Designing a minibinder for a Mor transcription activator domain

The starting design is a helical minibinder of 64 residues that rests its second and third helices against a Mor transcription activator domain-containing protein from Gammaproteobacteria.

Target sequence: MEMPDLNNIETSQLPHSLQSLIECIGIENAYHLTCAFGGRPKYIPKHRERTKLADVLPAEALDALIERFAGIALEIPKADHFQRQLRNQQIQRESADGLSRSLLADKYGLSLRQIGNIRRQEHHAR

Starting binder: GPPTFAELERRARRVFEEALRKAKSEERREEIRRFYALIMAPARRHGSKAALEDLMRDLRAYGQ

Modelled complex:
Amino acid sequence: MEMPDLNNIETSQLPHSLQSLIECIGIENAYHLTCAFGGRPKYIPKHRERTKLADVLPAEALDALIERFAGIALEIPKADHFQRQLRNQQIQRESADGLSRSLLADKYGLSLRQIGNIRRQEHHAR
Amino acid sequence: GPPTFAELERRARRVFEEALRKAKSEERREEIRRFYALIMAPARRHGSKAALEDLMRDLRAYGQ
Repeated sequence: MEMPDLNNIETSQLPHSLQSLIECIGIENAYHLTCAFGGRPKYIPKHRERTKLADVLPAEALDALIERFAGIALEIPKADHFQRQLRNQQIQRESADGLSRSLLADKYGLSLRQIGNIRRQEHHAR
Repeated sequence: GPPTFAELERRARRVFEEALRKAKSEERREEIRRFYALIMAPARRHGSKAALEDLMRDLRAYGQ
């Protein structure tokens, strides 16, 4: 499975619920969980048993999730939180390579204002 | 056409009842009831068809 480069994700800008998930199971596992179940509630079992969470998480991560959240319906954050940052990083790279605001807006389906906002943020990326 | 939320809710109820019938212990039945209740409330609140489909898949797997 191809994993995007998560090294430059600004975790402090993510929702607190997603930050907690990352602290519990790590950023790669949190990313997988948001992709599989994002935007909806998922029951976390009280004990290890047959659960579709095992299709997405390795055993250690599943055990950590159970230890912290067992017996509740956990609202899984949307993958969009990761994908928006990954998209914005790509836009910043392409802008630095000389692609115009108009071309970027067309390519990513964003307004010129949105592209401008993302480009200005590249001064904060370092 | 694609199922409505109401149709998925009816299907989820049937899957839930089947899981209760297959459960081998009162402890297992209690967890199935808790599971169903905890997902159905937010699913109804948000109209989430995906939550109902996840619930049905989990209930079927849980009953194995």

Helix 2 lays Phe35, Leu38, Ile39 and Pro42 over target strands carrying Pro41, Tyr43 and Ile72. From helix 3, Asp54 and Asp58 form salt bridges with the target's Arg40 and Lys42, respectively. All structures here are predicted, and the binding outcomes are computed from them rather than measured.

1. The first mutant changes the binder's glutamate 31 to phenylalanine. In helix 2, Glu31 lies against target Tyr43 and hydrogen-bonds to it. Is this mutant worth pursuing for binding? Result: No, it is predicted to bind worse. No reliable binding position emerges, perhaps because a phenyl ring cannot supply the hydrogen bond.

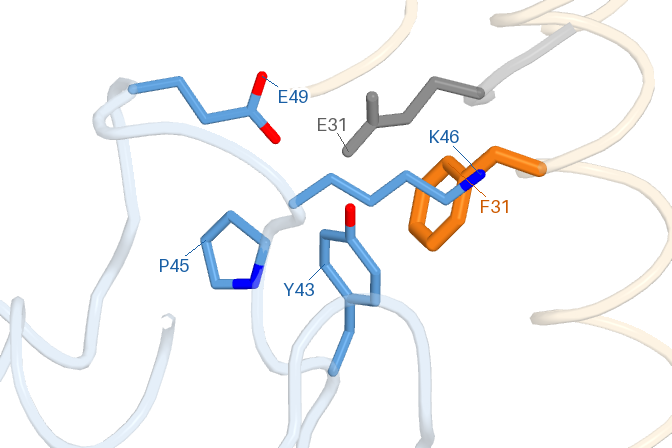
Glutamate 31 (gray) to phenylalanine (orange), with target Tyr43, Pro45, Lys46 and Glu49 in blue. Here and below, any dashes link polar atoms that lie close in one sampled model; the text goes by what most predictions agree on, which may be fewer bonds.

2. The binder's Tyr62, in a loop, grazes target Glu49 and Arg50. If built, would a tyrosine 62 to arginine mutant beat the starting design? Result: Probably not; it is expected to fall short. Its placement is uncertain, though repulsion from target Arg50 is a plausible cause.

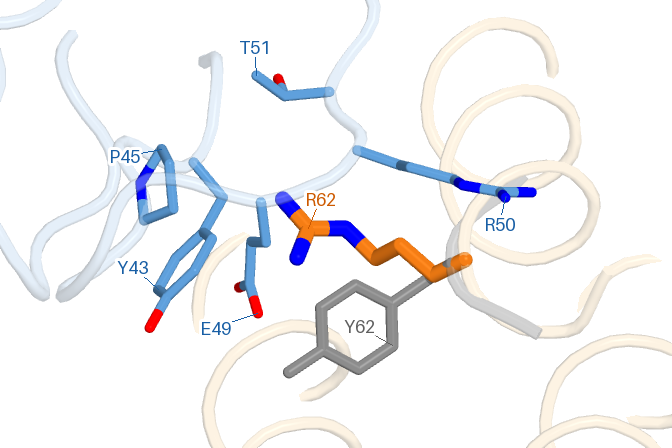
Tyrosine 62 to arginine, overlaid on the earlier pose near target Glu49, Arg50 and Thr51.

3. Phe35 in helix 2 presses against target Tyr43. Does changing phenylalanine 35 to tyrosine improve recognition of the target? Result: No, predicted recognition worsens. The complex cannot be modelled with confidence; there may be no room for the added hydroxyl.

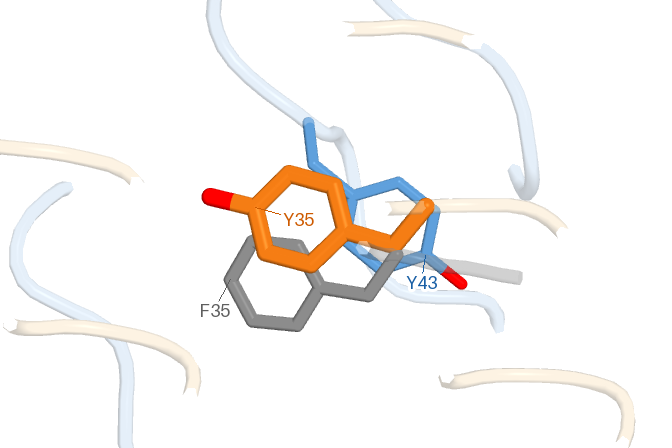
Phenylalanine 35 to tyrosine, beside target Tyr43.

4. Arg34 in helix 2 hydrogen-bonds to the backbone of target Gly71, while sitting near the target's similarly charged Lys46. Does changing arginine 34 to asparagine impair binding? Result: Yes, predicted binding is impaired. The mutant has no dependable fit, and asparagine may be too short to reach that backbone.

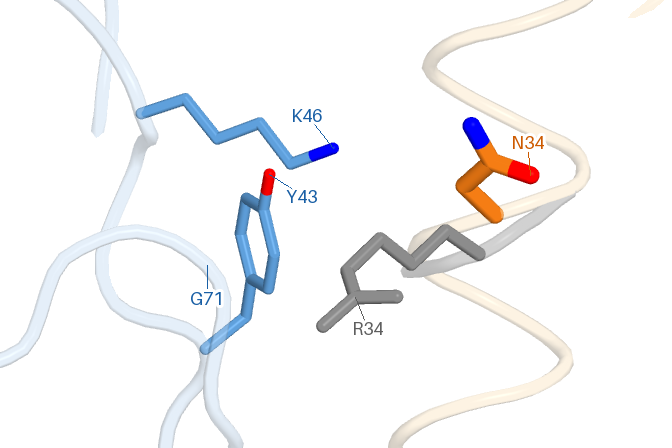
Arginine 34 to asparagine, with target Tyr43, Lys46 and Gly71.

5. Changing phenylalanine 35 to glycine removes the binder ring that rests on target Tyr43. What word describes the predicted consequence for binding? Result: Improvement, and a large one. Gly35 only brushes that tyrosine. Elsewhere, binder Glu27 gains a hydrogen bond to target His47, and binder Asp58 gains bonds to target Thr51 and the Lys52 backbone, although binder Asp54 stops packing against target Arg40. Removing the ring probably lets the helices settle more snugly. This becomes the best design so far.

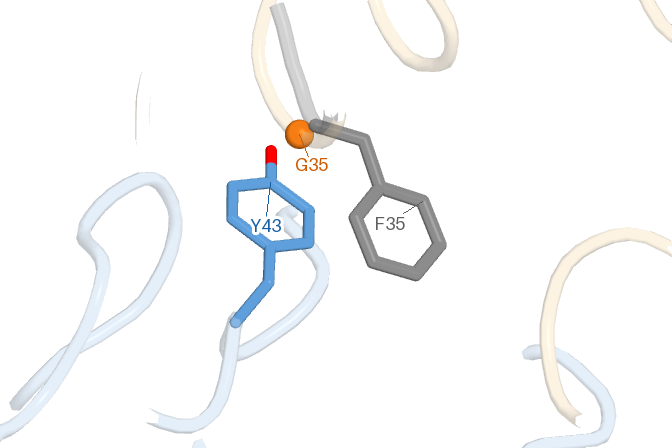
Phenylalanine 35 to glycine, beside target Tyr43.

6. Ala50 in helix 3 sits against target Arg40. Does changing alanine 50 to tyrosine make a better binder? Result: No, a far worse one is predicted. It finds no convincing position on the target, suggesting that this spot cannot house a large ring.

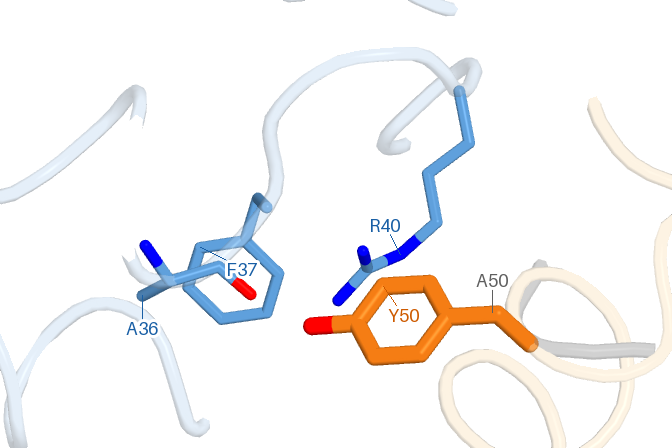
Alanine 50 to tyrosine, overlaid on the earlier pose near target Ala36, Phe37 and Arg40.

7. Next along helix 3, Ala51 touches target Pro41. Is an alanine 51 to methionine mutant worth pursuing? Result: No, its computed binding is far worse. Methionine reaches target Arg40 as well as Pro41, but binder Asp54 loses contact with target Phe37, and binder Asp58 loses its bond to target Thr51. The extra bulk may nudge the helix out of place.

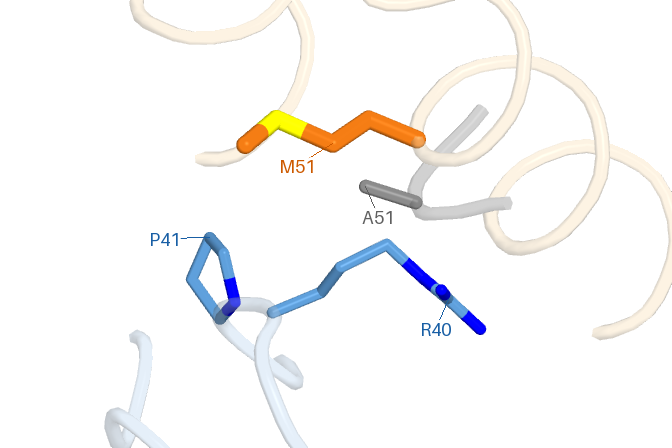
Alanine 51 to methionine, with target Arg40 and Pro41.

8. Asp58 in helix 3 pairs with target Lys42 and hydrogen-bonds to the target's Thr51 and Lys52 backbone. Would an aspartate 58 to methionine mutant beat the best design so far? Result: Probably not; it is predicted to fall far short. No clear bound arrangement appears, likely because methionine cannot replace the carboxylate's polar interactions.

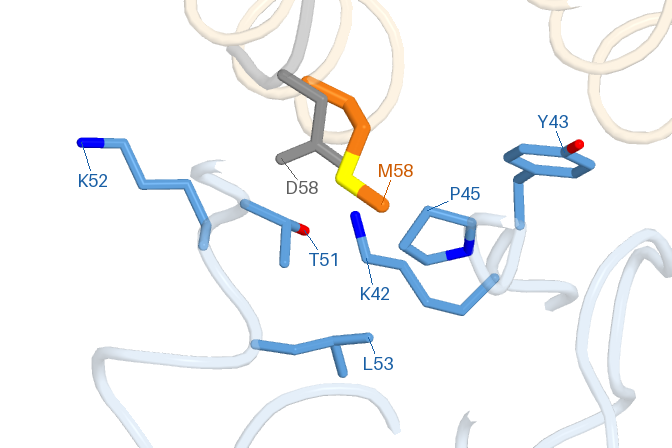
Aspartate 58 to methionine, overlaid on the earlier pose near target Lys42, Thr51 and Lys52.

9. Glu27 in helix 2 hydrogen-bonds to target His47. Does changing glutamate 27 to glycine improve recognition? Result: No; modelled recognition is essentially unaffected. Glycine makes no lasting contact, so the lost bond seems to contribute little. Glu27 stays.

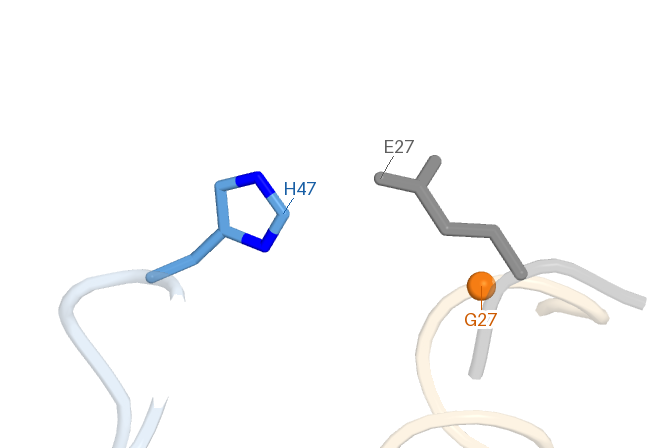
Glutamate 27 to glycine, beside target His47.

10. Changing aspartate 58 to serine replaces the binder's link to target Lys42, Thr51 and Lys52 with a small polar side chain. Does this impair binding? Result: Yes, predicted binding is severely impaired. The mutant cannot be placed reliably. With both serine and methionine faring badly, the site probably needs the negative charge.

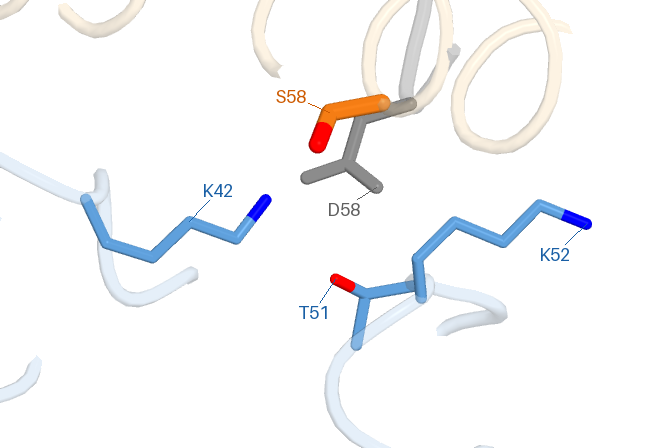
Aspartate 58 to serine, overlaid on the earlier pose near target Lys42, Thr51 and Lys52.

11. Arg28 in helix 2 forms a salt bridge with target Glu49. Changing arginine 28 to aspartate reverses its charge. What is the predicted effect on binding? Result: Improvement. Asp28 pairs with target Arg50 instead. Binder Glu31, Arg34 and Asp54 gain packing against target Pro45, Gly71 and Lys42, respectively, while the bond to target His47 drops out. An acid plausibly suits this largely basic surface better. Asp28 joins Gly35 in the best design so far.

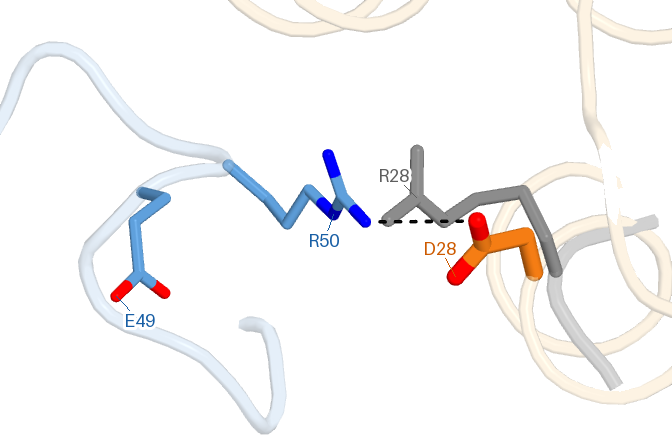
Arginine 28 to aspartate, with target Glu49 and Arg50.

12. The binder's Gly35 has only glancing contact with target Tyr43. Does changing glycine 35 to tyrosine make a better binder? Result: No, it is computed to be far worse. The ring meets target Tyr43 and hydrogen-bonds to target Lys42, yet binder Arg34, Asp54 and Asp58 all give up contacts. As with phenylalanine, bulk here appears to prop the surfaces apart.

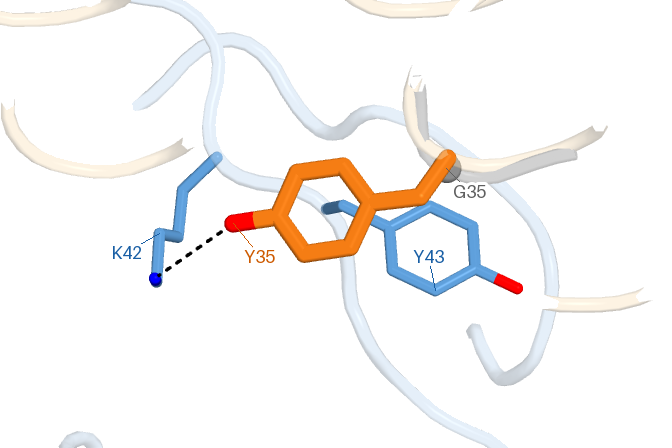
Glycine 35 to tyrosine, with target Lys42 and Tyr43.

13. Changing glycine 35 to serine puts a much smaller side chain where the binder skims target Tyr43. Is this mutant worth pursuing? Result: Not for binding, which is predicted to be about the same. Serine nestles against the tyrosine and seems small enough to fit. Binder Asp58 loses its bond to target Thr51, so that bond alone is apparently dispensable. Gly35 is kept.

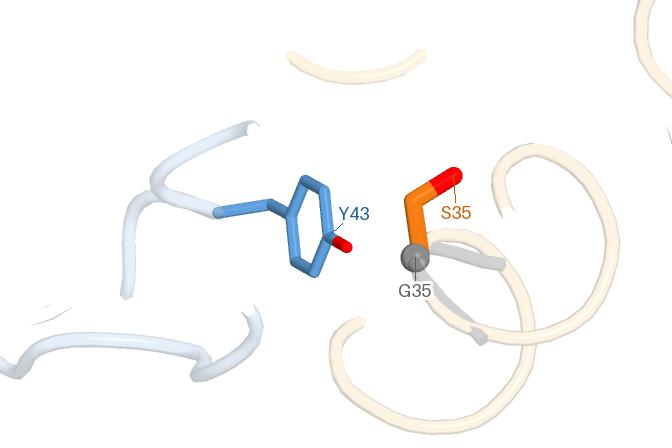
Glycine 35 to serine, beside target Tyr43.

14. The binder's Tyr62 now leans on target Arg50. Would a tyrosine 62 to tryptophan mutant beat the best design so far? Result: Probably not; they are expected to be even. Tryptophan keeps the packing and adds a hydrogen bond to that arginine's backbone. The contacts do not explain why this brings no gain. Tyr62 stays.

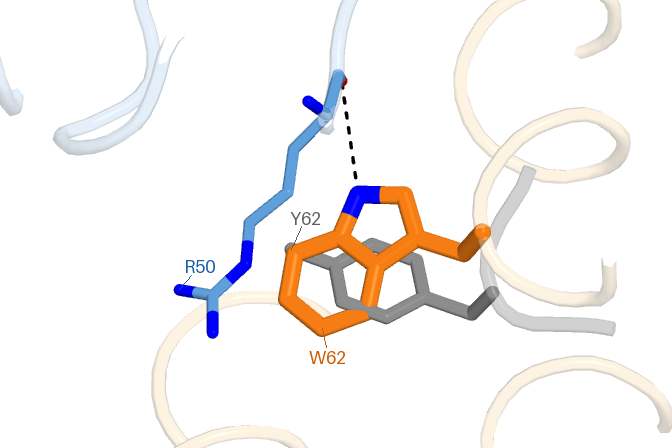
Tyrosine 62 to tryptophan, beside target Arg50.

15. The binder's Arg34 now lies against target Tyr43 and Gly71, still bonding to the latter's backbone. Does changing arginine 34 to glutamine improve recognition? Result: No; predicted recognition is much the same. Glutamine loses the packing but keeps the hydrogen bond, which may be what matters most here. The mutation is not carried forward.

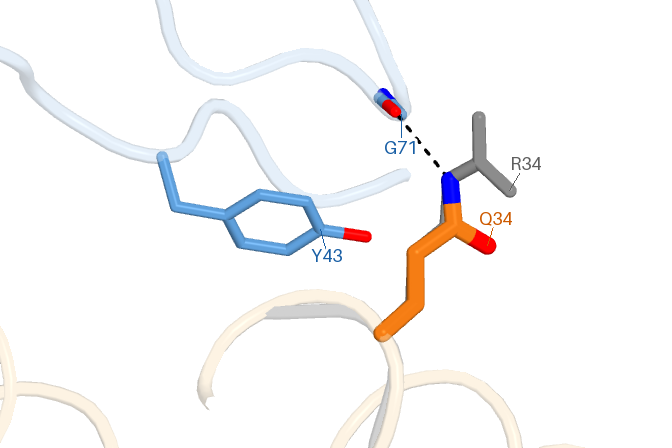
Arginine 34 to glutamine, with target Tyr43 and Gly71.

16. Changing arginine 34 to lysine preserves the charge of the binder residue touching target Tyr43 and Gly71. Does it impair binding? Result: No; computed binding is left intact. Lysine retains both packing and backbone bonding with target Gly71. Reach seems more important than charge, although the shorter asparagine is tested only in the starting design. Arg34 remains.

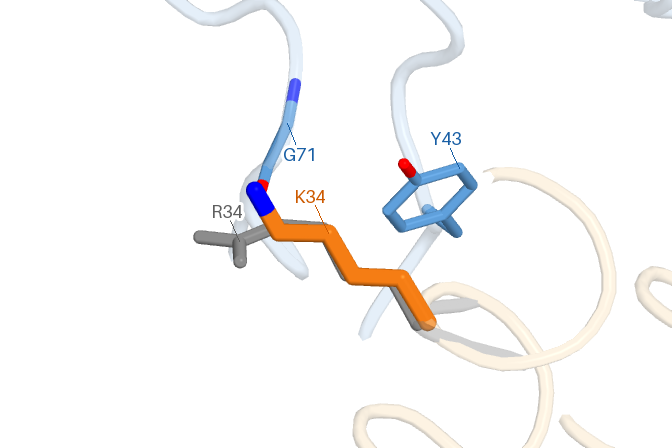
Arginine 34 to lysine, with target Tyr43 and Gly71.

17. Ala61, at the end of helix 3, scarcely reaches target Glu49. What word sums up the predicted binding effect of changing alanine 61 to leucine? Result: Improvement. Leucine lies across target Arg50, Thr51 and Lys52, probably covering nonpolar parts of these polar residues that alanine leaves exposed. Leu61 enters the best design so far.

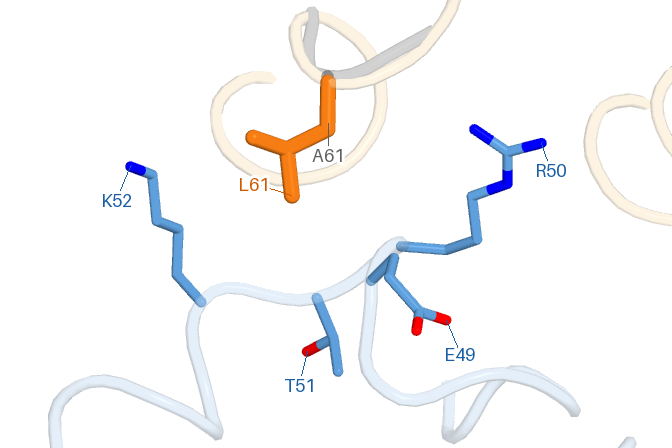
Alanine 61 to leucine, with target Glu49, Arg50, Thr51 and Lys52.

18. Gly1, in the binder's opening loop, has no persistent contact with the target. Does changing glycine 1 to histidine make a better binder? Result: No, it is predicted to be about the same. Histidine also stays clear of the target, presumably too distant to matter, and Gly1 is retained.

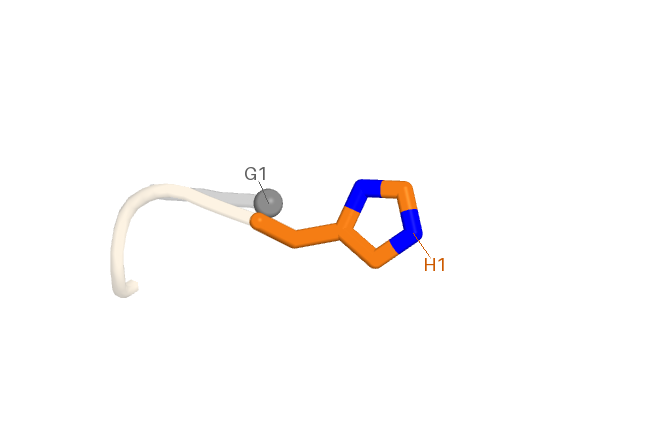
Glycine 1 to histidine, with no target residue near enough to show.

The best design overall combines arginine 28 to aspartate, phenylalanine 35 to glycine and alanine 61 to leucine. It is predicted to bind far better than the start, with a confidently modelled interface.

Final binder: GPPTFAELERRARRVFEEALRKAKSEEDREEIRRGYALIMAPARRHGSKAALEDLMRDLRLYGQ

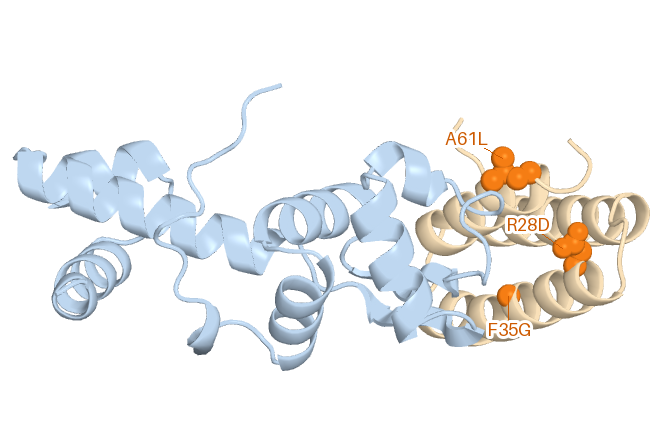
The final complex, with the target pale blue, the binder pale orange and side chains that differ from the start as orange spheres.

For this target, the predictions favor a close nonpolar fit flanked by acids. The binder's Leu38, Ile39 and Pro42, none of them varied here, cover target Pro41, Tyr43 and Ile72. Binder Asp28, Asp54 and Asp58 pair with target Arg50, Arg40 and Lys42, respectively, and binder Glu31 hydrogen-bonds to target Tyr43.

They also favor small residues at binder positions 35, 50 and 51, a long hydrogen-bond donor at 34, leucine at 61 and an aromatic ring at 62. They argue against rings at 31 and 35, bulk at 50 and 51, asparagine at 34, arginine at 28 or 62, and losing the acid at 58. A larger side chain appears to help only where it adds contact without disturbing the rest of the interface.